Researcher: The target is a bacterial CarD-like/TRCF RNAP-interacting domain-containing protein.

Target sequence: MRVTKDAMVALGYGKYFRADHIVGLVPIEEGRGPGQRTYVYVEGHGAPVVASRSESAILRDMVETPREITRAREQHHLLADILDSVKNLDPTLRSIIRSQGQWDLTRLEEQIMDLLEEVES

Starting minibinder: SLKEEVAKYMKDLFKSLAKKIVKYLGKSGDYEKILEKFLKELDEADMDDYIDIFIDYLNKIFQ

The two are predicted to dock like this:
Amino acid sequence: MRVTKDAMVALGYGKYFRADHIVGLVPIEEGRGPGQRTYVYVEGHGAPVVASRSESAILRDMVETPREITRAREQHHLLADILDSVKNLDPTLRSIIRSQGQWDLTRLEEQIMDLLEEVES
Amino acid sequence: SLKEEVAKYMKDLFKSLAKKIVKYLGKSGDYEKILEKFLKELDEADMDDYIDIFIDYLNKIFQ
Repeated sequence: MRVTKDAMVALGYGKYFRADHIVGLVPIEEGRGPGQRTYVYVEGHGAPVVASRSESAILRDMVETPREITRAREQHHLLADILDSVKNLDPTLRSIIRSQGQWDLTRLEEQIMDLLEEVES
Repeated sequence: SLKEEVAKYMKDLFKSLAKKIVKYLGKSGDYEKILEKFLKELDEADMDDYIDIFIDYLNKIFQ
């Protein structure tokens, strides 16, 4: 289970905090009305923040889903395949392309590598 | 000519790669609209612009 980075989590009551700054969730057991409430402990806060959401709802919003992990893998696989296709163009064809003067497949390869690094993050 | 043959090969390659990207990423967002615009731009462009057009496409898709 991974906490998402740079994602904002709604606590209810108009309160939003970064998922990676939430250090604890404790359900409020006494006085639970029709809505479930939670004490949310946030890095740098001296006292917990009251949320109008249950601890499980907040936790679900804090973590990456398996679908998001699968999508990142698919993007990485796709970009890697495209990079491979460009790098593995017939060497004679690559030489001819370079000799035409204004085409530089290296620039394309570098852009794809930059995108691969972004997807990995 | 050789230049024209290279241009056709690279255009066909970039079209194939662009279509593969949208097929793989699915129908989320405006991916299909970005692909359509790219295909039109590539068909109207001179060979010297193909790489820049494809790089712009990648940046729009993968933001």

Modeller: All structures and binding effects here are computed predictions, not measurements.

Researcher: The first trial changes the binder by Leu2→Phe and Leu25→Ile in helix 1, and Asp48→Ser in helix 3. What happens?

Modeller: The starting design has no reliable placement on the target, so its contacts are unknown. The variant is predicted to bind worse. It cannot be placed either, leaving the loss unexplained.

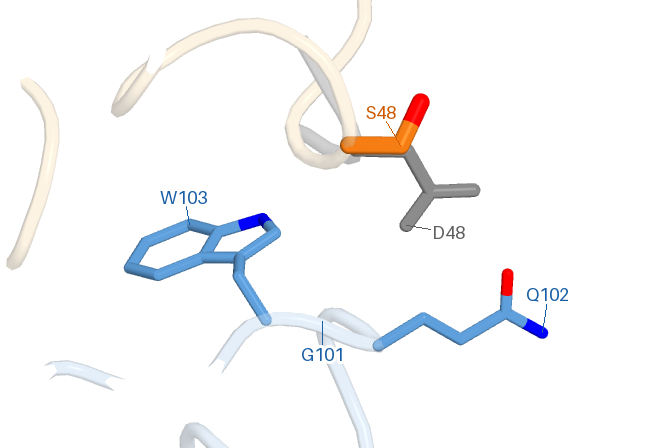
Asp48→Ser near target Gly101, Gln102 and Trp103, with the old side chain gray, the new one orange and target residues blue. Throughout, dashed lines are the polar contacts of just the one model drawn; the description keeps to bonds found in a majority of the models.

Researcher: What about Tyr9→Phe alone, in helix 1?

Modeller: The modelled interface improves, and this becomes the incumbent, the design that further changes build on. Phe9 rests against target Leu89 and Leu93. Removing the hydroxyl probably suits these leucines, which offer it no side-chain hydrogen bond.

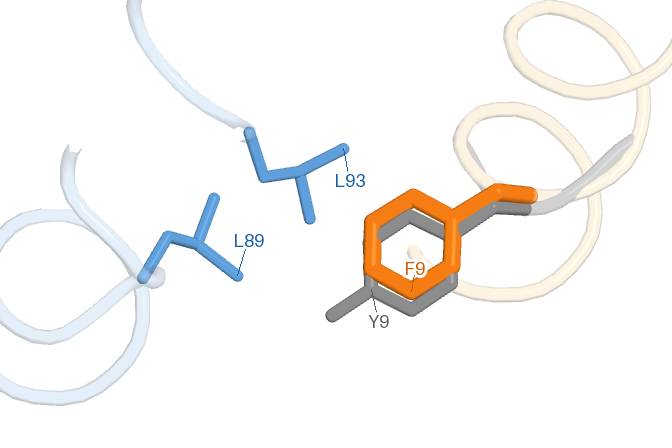
Tyr9→Phe beside target Leu89 and Leu93.

Researcher: And Tyr24→Ser, Leu25→Val and Phe54→Leu?

Modeller: Tyr24 touches target Glu74 and Leu78, Leu25 shares that leucine, and Phe54 in helix 3 meets target Leu108. The variant is inferior by the score. Its placement becomes uncertain, perhaps because three smaller side chains cover less hydrophobic surface.

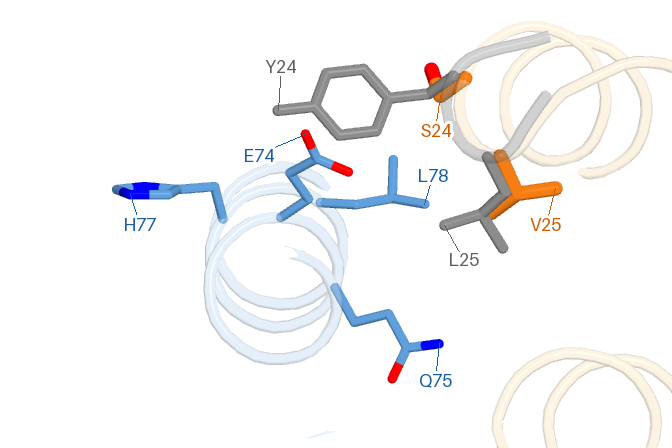
Tyr24→Ser and Leu25→Val near target Glu74 and Leu78.

Researcher: How do Ile21→Met, Tyr24→Asn and Ile55→Asp fare?

Modeller: Ile21 contacts target Leu78 and Ile82, a turn from Tyr24, while Ile55 lies against target Arg107, Leu108 and Gln111. This design is predicted to bind far more weakly, with no dependable arrangement. Burying aspartate's charge beside a leucine may be costly, though that change is not isolated.

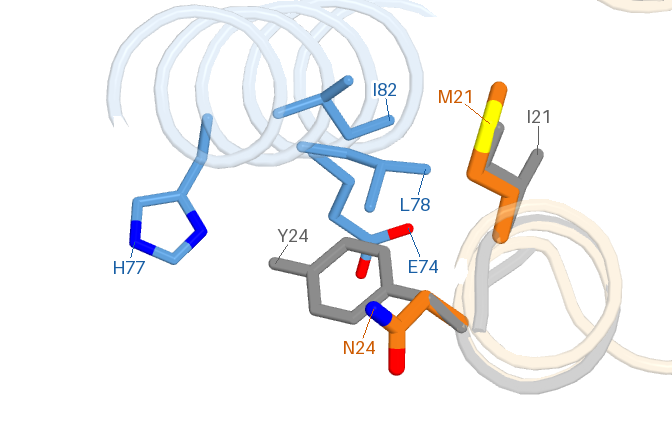
Tyr24→Asn and Ile21→Met, laid onto the earlier design's pose, near target Glu74, Leu78 and Ile82.

Researcher: What does Met10→Leu do?

Modeller: Met10, in helix 1, sits against target Ile97 and Trp103. The variant is predicted to bind more tightly and becomes the incumbent. Leu10 keeps both partners. Binder Phe14 gains target Trp103 as binder Met47 loses it, and binder Ile51 reaches target Arg107 and Leu108. The less flexible leucine may seat the surrounding helices better.

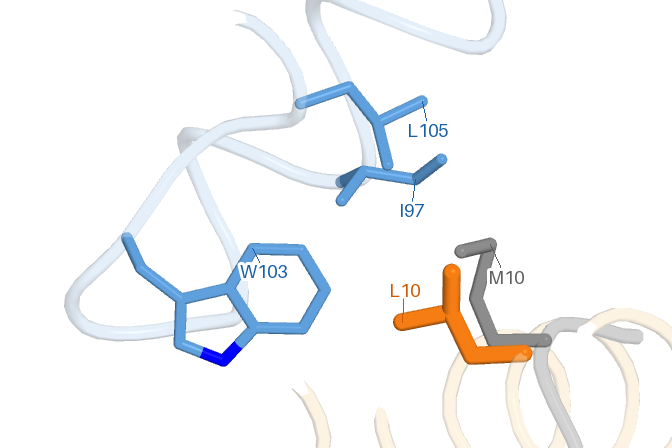
Met10→Leu among target Ile97, Trp103 and Leu105.

Researcher: Then Leu2→Tyr with Leu58→Phe?

Modeller: Leu2 touches target Ile96 and Gln100, and Leu58 in helix 3 touches target Leu115. The modelled interface deteriorates sharply, and the binder has no settled position. Either ring might be too bulky for a leucine's place.

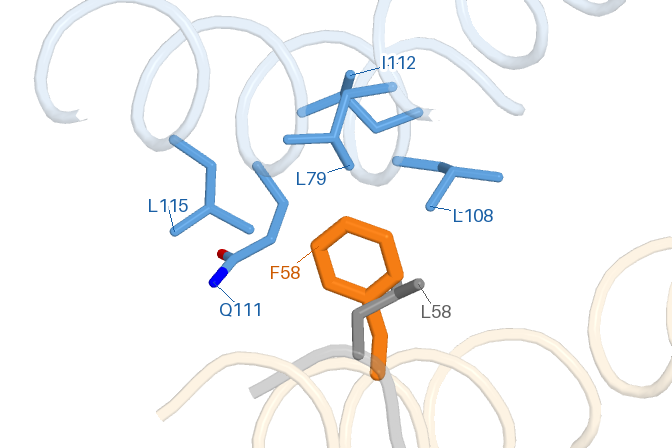
Leu58→Phe near target Leu79, Ile112 and Leu115.

Researcher: What of Tyr24→Pro and Asp48→Ala?

Modeller: Tyr24 still meets target Glu74 and Leu78. Asp48 touches target Gln102 and has a backbone hydrogen bond with target Trp103. The result is predicted to bind worse. Pro24 keeps only the leucine, which binder Leu25 loses. Ala48 merely grazes target Gly101 and Trp103, although binder Met47 gains that glycine. The missing hydrogen bond could matter, as could proline distorting helix 1.

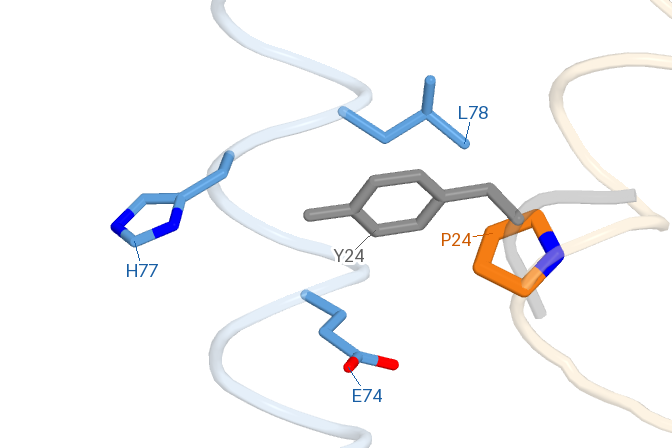
Tyr24→Pro beside target Glu74, His77 and Leu78.

Researcher: And Lys3→Gln with Ile55→Gln?

Modeller: Lys3 brushes target Gln100, and Ile55 leans on target Gln111. By the score this trial is far inferior, and its contacts are unresolved. As with aspartate, a polar residue at binder position 55 may sacrifice useful packing.

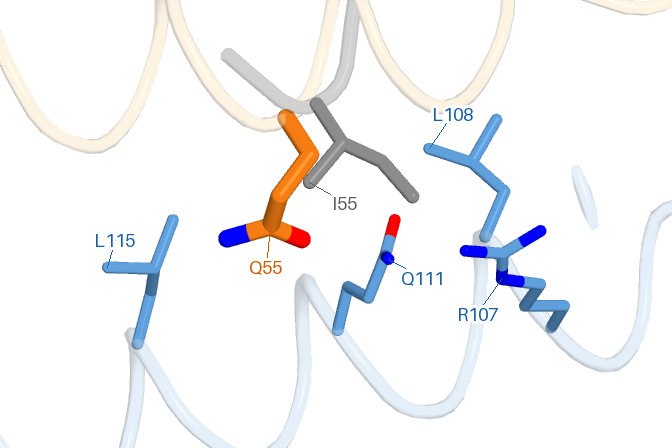
Ile55→Gln near target Arg107, Leu108 and Gln111.

Researcher: What follows from Leu13→Ile, Ile21→Met and Phe62→Trp?

Modeller: Leu13 skims target Leu89, and Ile21 meets target Leu78 and Ile82. Phe62, ending helix 3, nestles among target Gln75, Leu78, Leu79 and Leu115. The variant is predicted to bind much worse and cannot be placed reliably. Tryptophan may overfill that site, but the other changes could contribute.

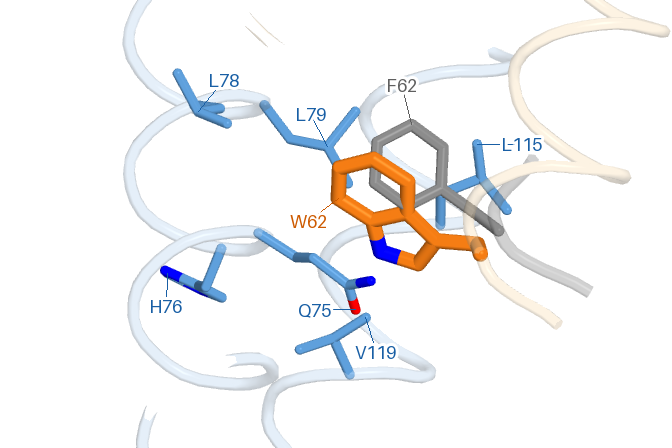
Phe62→Trp among target Gln75, Leu78, Leu79 and Leu115.

Researcher: How about Leu2→Asn, Leu10→Met and Leu58→Phe?

Modeller: On the target, the first leucine touches Ile96 and Gln100, the second Ile97 and Trp103, and the third Leu115. The modelled interface deteriorates greatly, leaving no clear arrangement. Undoing the helpful change at position 10 probably accounts for some of the loss.

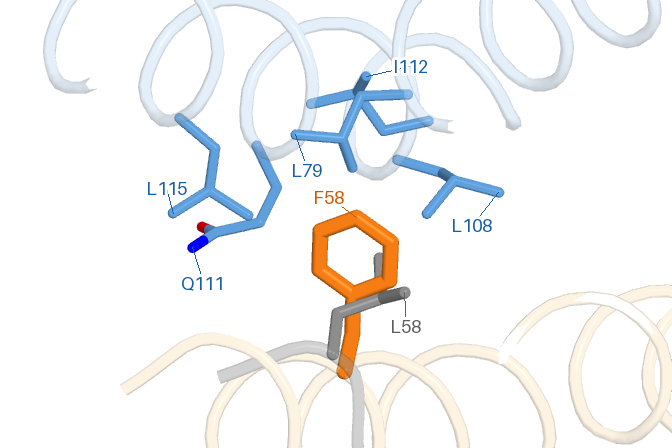
Leu58→Phe beside target Leu108, Ile112 and Leu115.

Researcher: What happens with Lys3→Asn and Leu17→Lys, both in helix 1?

Modeller: Lys3 only just reaches target Gln100, and Leu17 rests on target Ile82. This design is predicted to bind far more tightly and becomes the incumbent. Asn3 hydrogen-bonds to that glutamine. Lys17 keeps the isoleucine contact, adding a salt bridge to target Asp81 and a hydrogen bond to target Ser85. Nearby packing shifts, with target Trp103 gaining binder Val6 and Ala7 but losing Phe14. Lysine plausibly fits because its hydrocarbon stem packs while its charged tip finds polar partners, though the two changes cannot be separated.

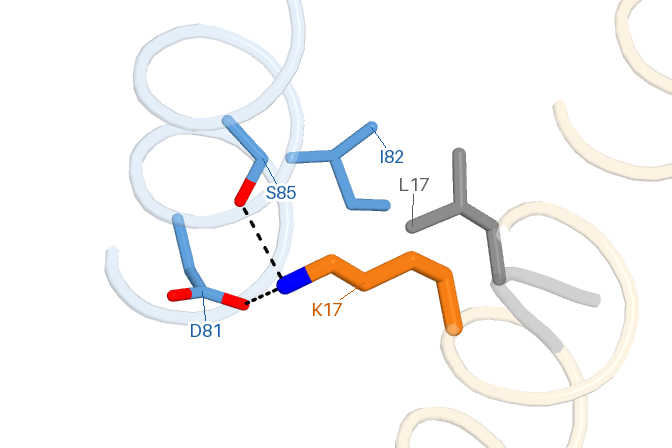
Leu17→Lys beside target Asp81, Ile82 and Ser85.

Researcher: And Lys19→Ile, Tyr24→Glu and Met47→Ser?

Modeller: Lys19 has no lasting target contact, and Tyr24 now touches only target Leu78. Met47, in helix 3, lies against target Trp103 and shares a backbone hydrogen bond with it. The variant is superior by the score, so all three carry forward. Ile19 remains unengaged, Glu24 keeps the leucine, and Ser47 keeps just the hydrogen bond. Binder Asn3 gains target Gln102 and Trp103, while binder Ile55 loses target Arg107. The small serine may free room around the tryptophan.

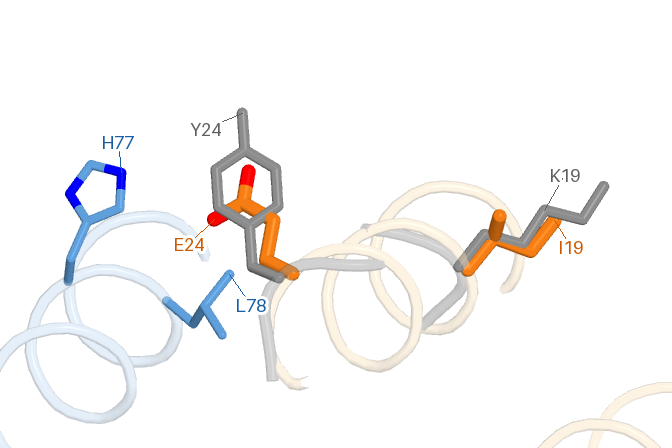
Tyr24→Glu and Lys19→Ile, with target His77 and Leu78.

Researcher: What about Leu10→Tyr, Ile21→Leu and Glu24→Leu?

Modeller: Leu10 contacts target Trp103. The other two share target Leu78, with Ile21 also reaching target Ile82. The variant is predicted to bind much more weakly, and its position becomes uncertain. Tyrosine may be too large and polar for position 10, although it is only one suspect.

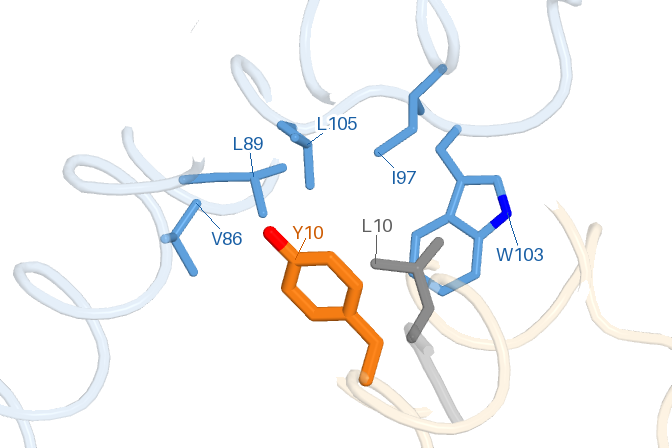
Leu10→Tyr near target Ile97, Trp103 and Leu105.

Researcher: How do Ser47→Arg and Phe54→Val compare?

Modeller: Ser47 has its backbone bond to target Trp103, and Phe54 spans target Ile82 and Leu108. The modelled interface deteriorates markedly. Arg47 keeps the bond and adds packing, but Val54 reaches only the leucine. Despite some gains along helix 3, binder Ile21 loses target Ile82, and binder Asn3 loses target Gln102 and Trp103. Valine may leave a cavity, and arginine may displace the asparagine.

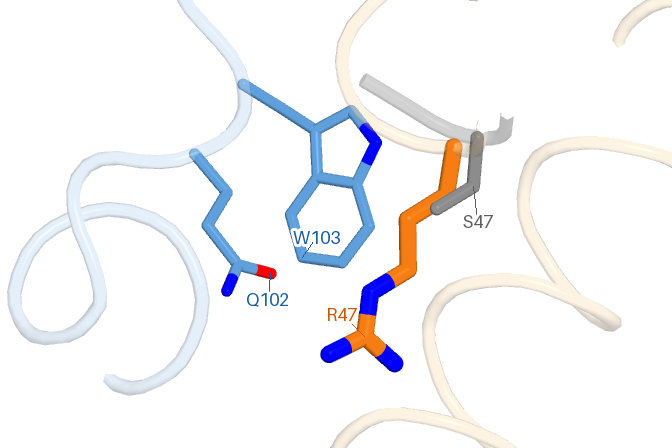
Ser47→Arg beside target Gln102 and Trp103.

Researcher: Then Asn3→Lys, Ile21→Val and Lys23→Glu?

Modeller: Asn3 hydrogen-bonds to target Gln100 and Gln102 and touches target Trp103. Ile21 meets target Leu78 and Ile82, while Lys23 has no regular partner. This design is predicted to bind better and takes over as incumbent. Lys3 lies along target Gln100 and Trp103 without those bonds, Val21 only grazes its partners, and Glu23 stays unengaged. Binder Leu2, Leu10 and Phe62 gain target Gln100, Ile97 and Leu78, respectively. The binder may settle more snugly, but with other contacts lost, the cause is unclear.

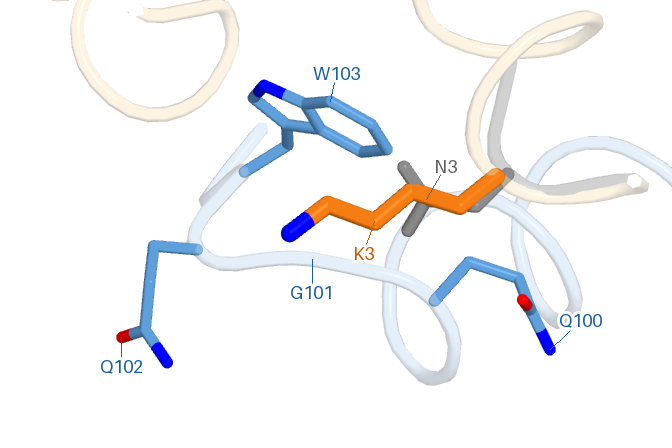
Asn3→Lys near target Gln100, Gln102 and Trp103.

Researcher: What of Ala7→Ile with Leu10→Met?

Modeller: Both old residues touch target Trp103, and Leu10 also meets target Ile97. The pair is far inferior by the score. Ile7 retains the tryptophan, but binder Met10 and Lys3 lose it, and contacts disappear at both ends of the binder. Isoleucine may crowd the ring, compounding the return to methionine.

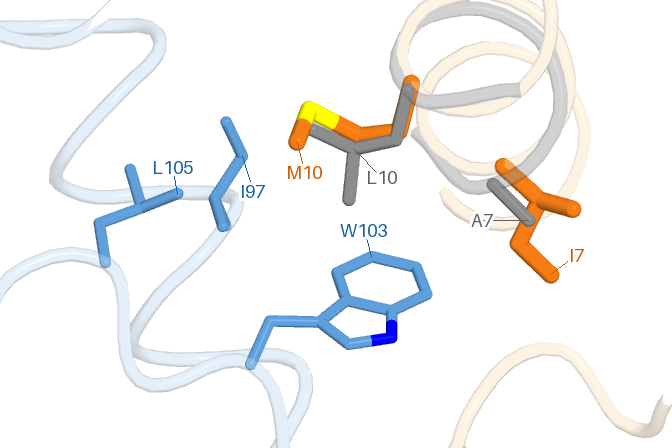
Leu10→Met and Ala7→Ile beside target Ile97, Trp103 and Leu105.

Researcher: And Ala7→Gly?

Modeller: Alanine's methyl group rests on target Trp103. Predicted binding is essentially unchanged, so the incumbent stays. Gly7 scarcely reaches the ring, suggesting that the methyl contributes little.

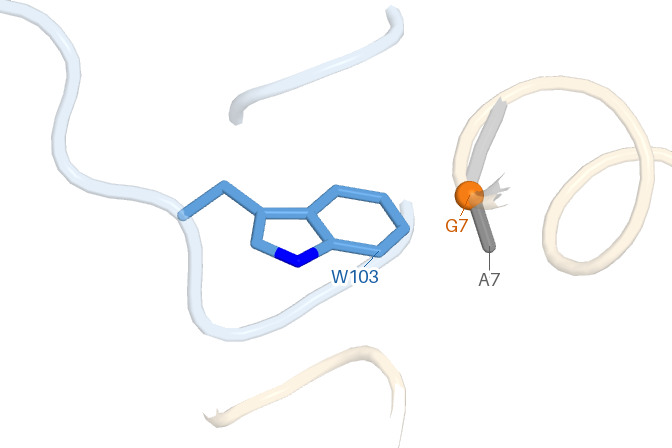
Ala7→Gly beside target Trp103, with the old binder laid onto the new pose.

Researcher: Which design is best overall?

Modeller: The incumbent, carrying Tyr9→Phe, Met10→Leu, Leu17→Lys, Lys19→Ile, Ile21→Val, Lys23→Glu, Tyr24→Glu and Met47→Ser. It is predicted to bind far better than the start, with a confidently modelled interface.

Final sequence: SLKEEVAKFLKDLFKSKAIKVVEELGKSGDYEKILEKFLKELDEADSDDYIDIFIDYLNKIFQ

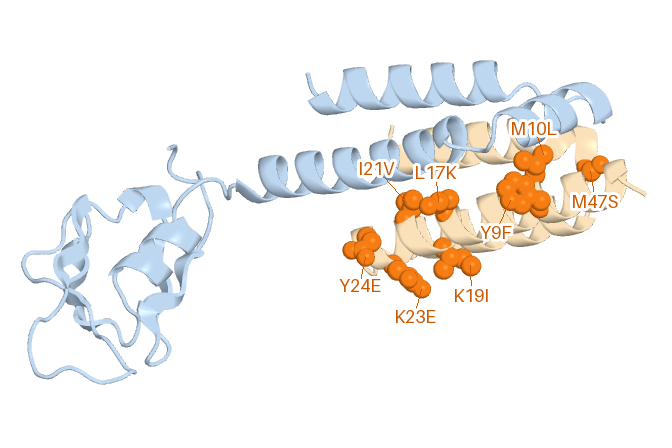
The final complex, with the target pale blue, the binder pale orange and side chains that differ from the start as orange spheres.

Researcher: What does this target want from a binder?

Modeller: The predictions favor a hydrophobic face on helices 1 and 3. Single changes support Phe9 against target Leu89 and Leu93, and Leu10 against target Ile97 and Trp103. Combined changes suggest keeping binder Phe54, Ile55, Leu58 and Phe62 over the target's nonpolar surface, including Ile82, Leu108, Ile112 and Leu115.

Around that face, they favor complementary polar groups. Binder Lys17 and Lys20 pair with target Asp81, binder Asp52 with target Arg107, and binder Tyr31 with target Arg71. Small residues at binder positions 7 and 47 appear to suit target Trp103.

They argue against bulkier rings at binder positions 10, 58 and 62, smaller side chains at 54, polar ones at 55 and proline at 24. Each of those cautions is tentative, because the changes come in combination with others.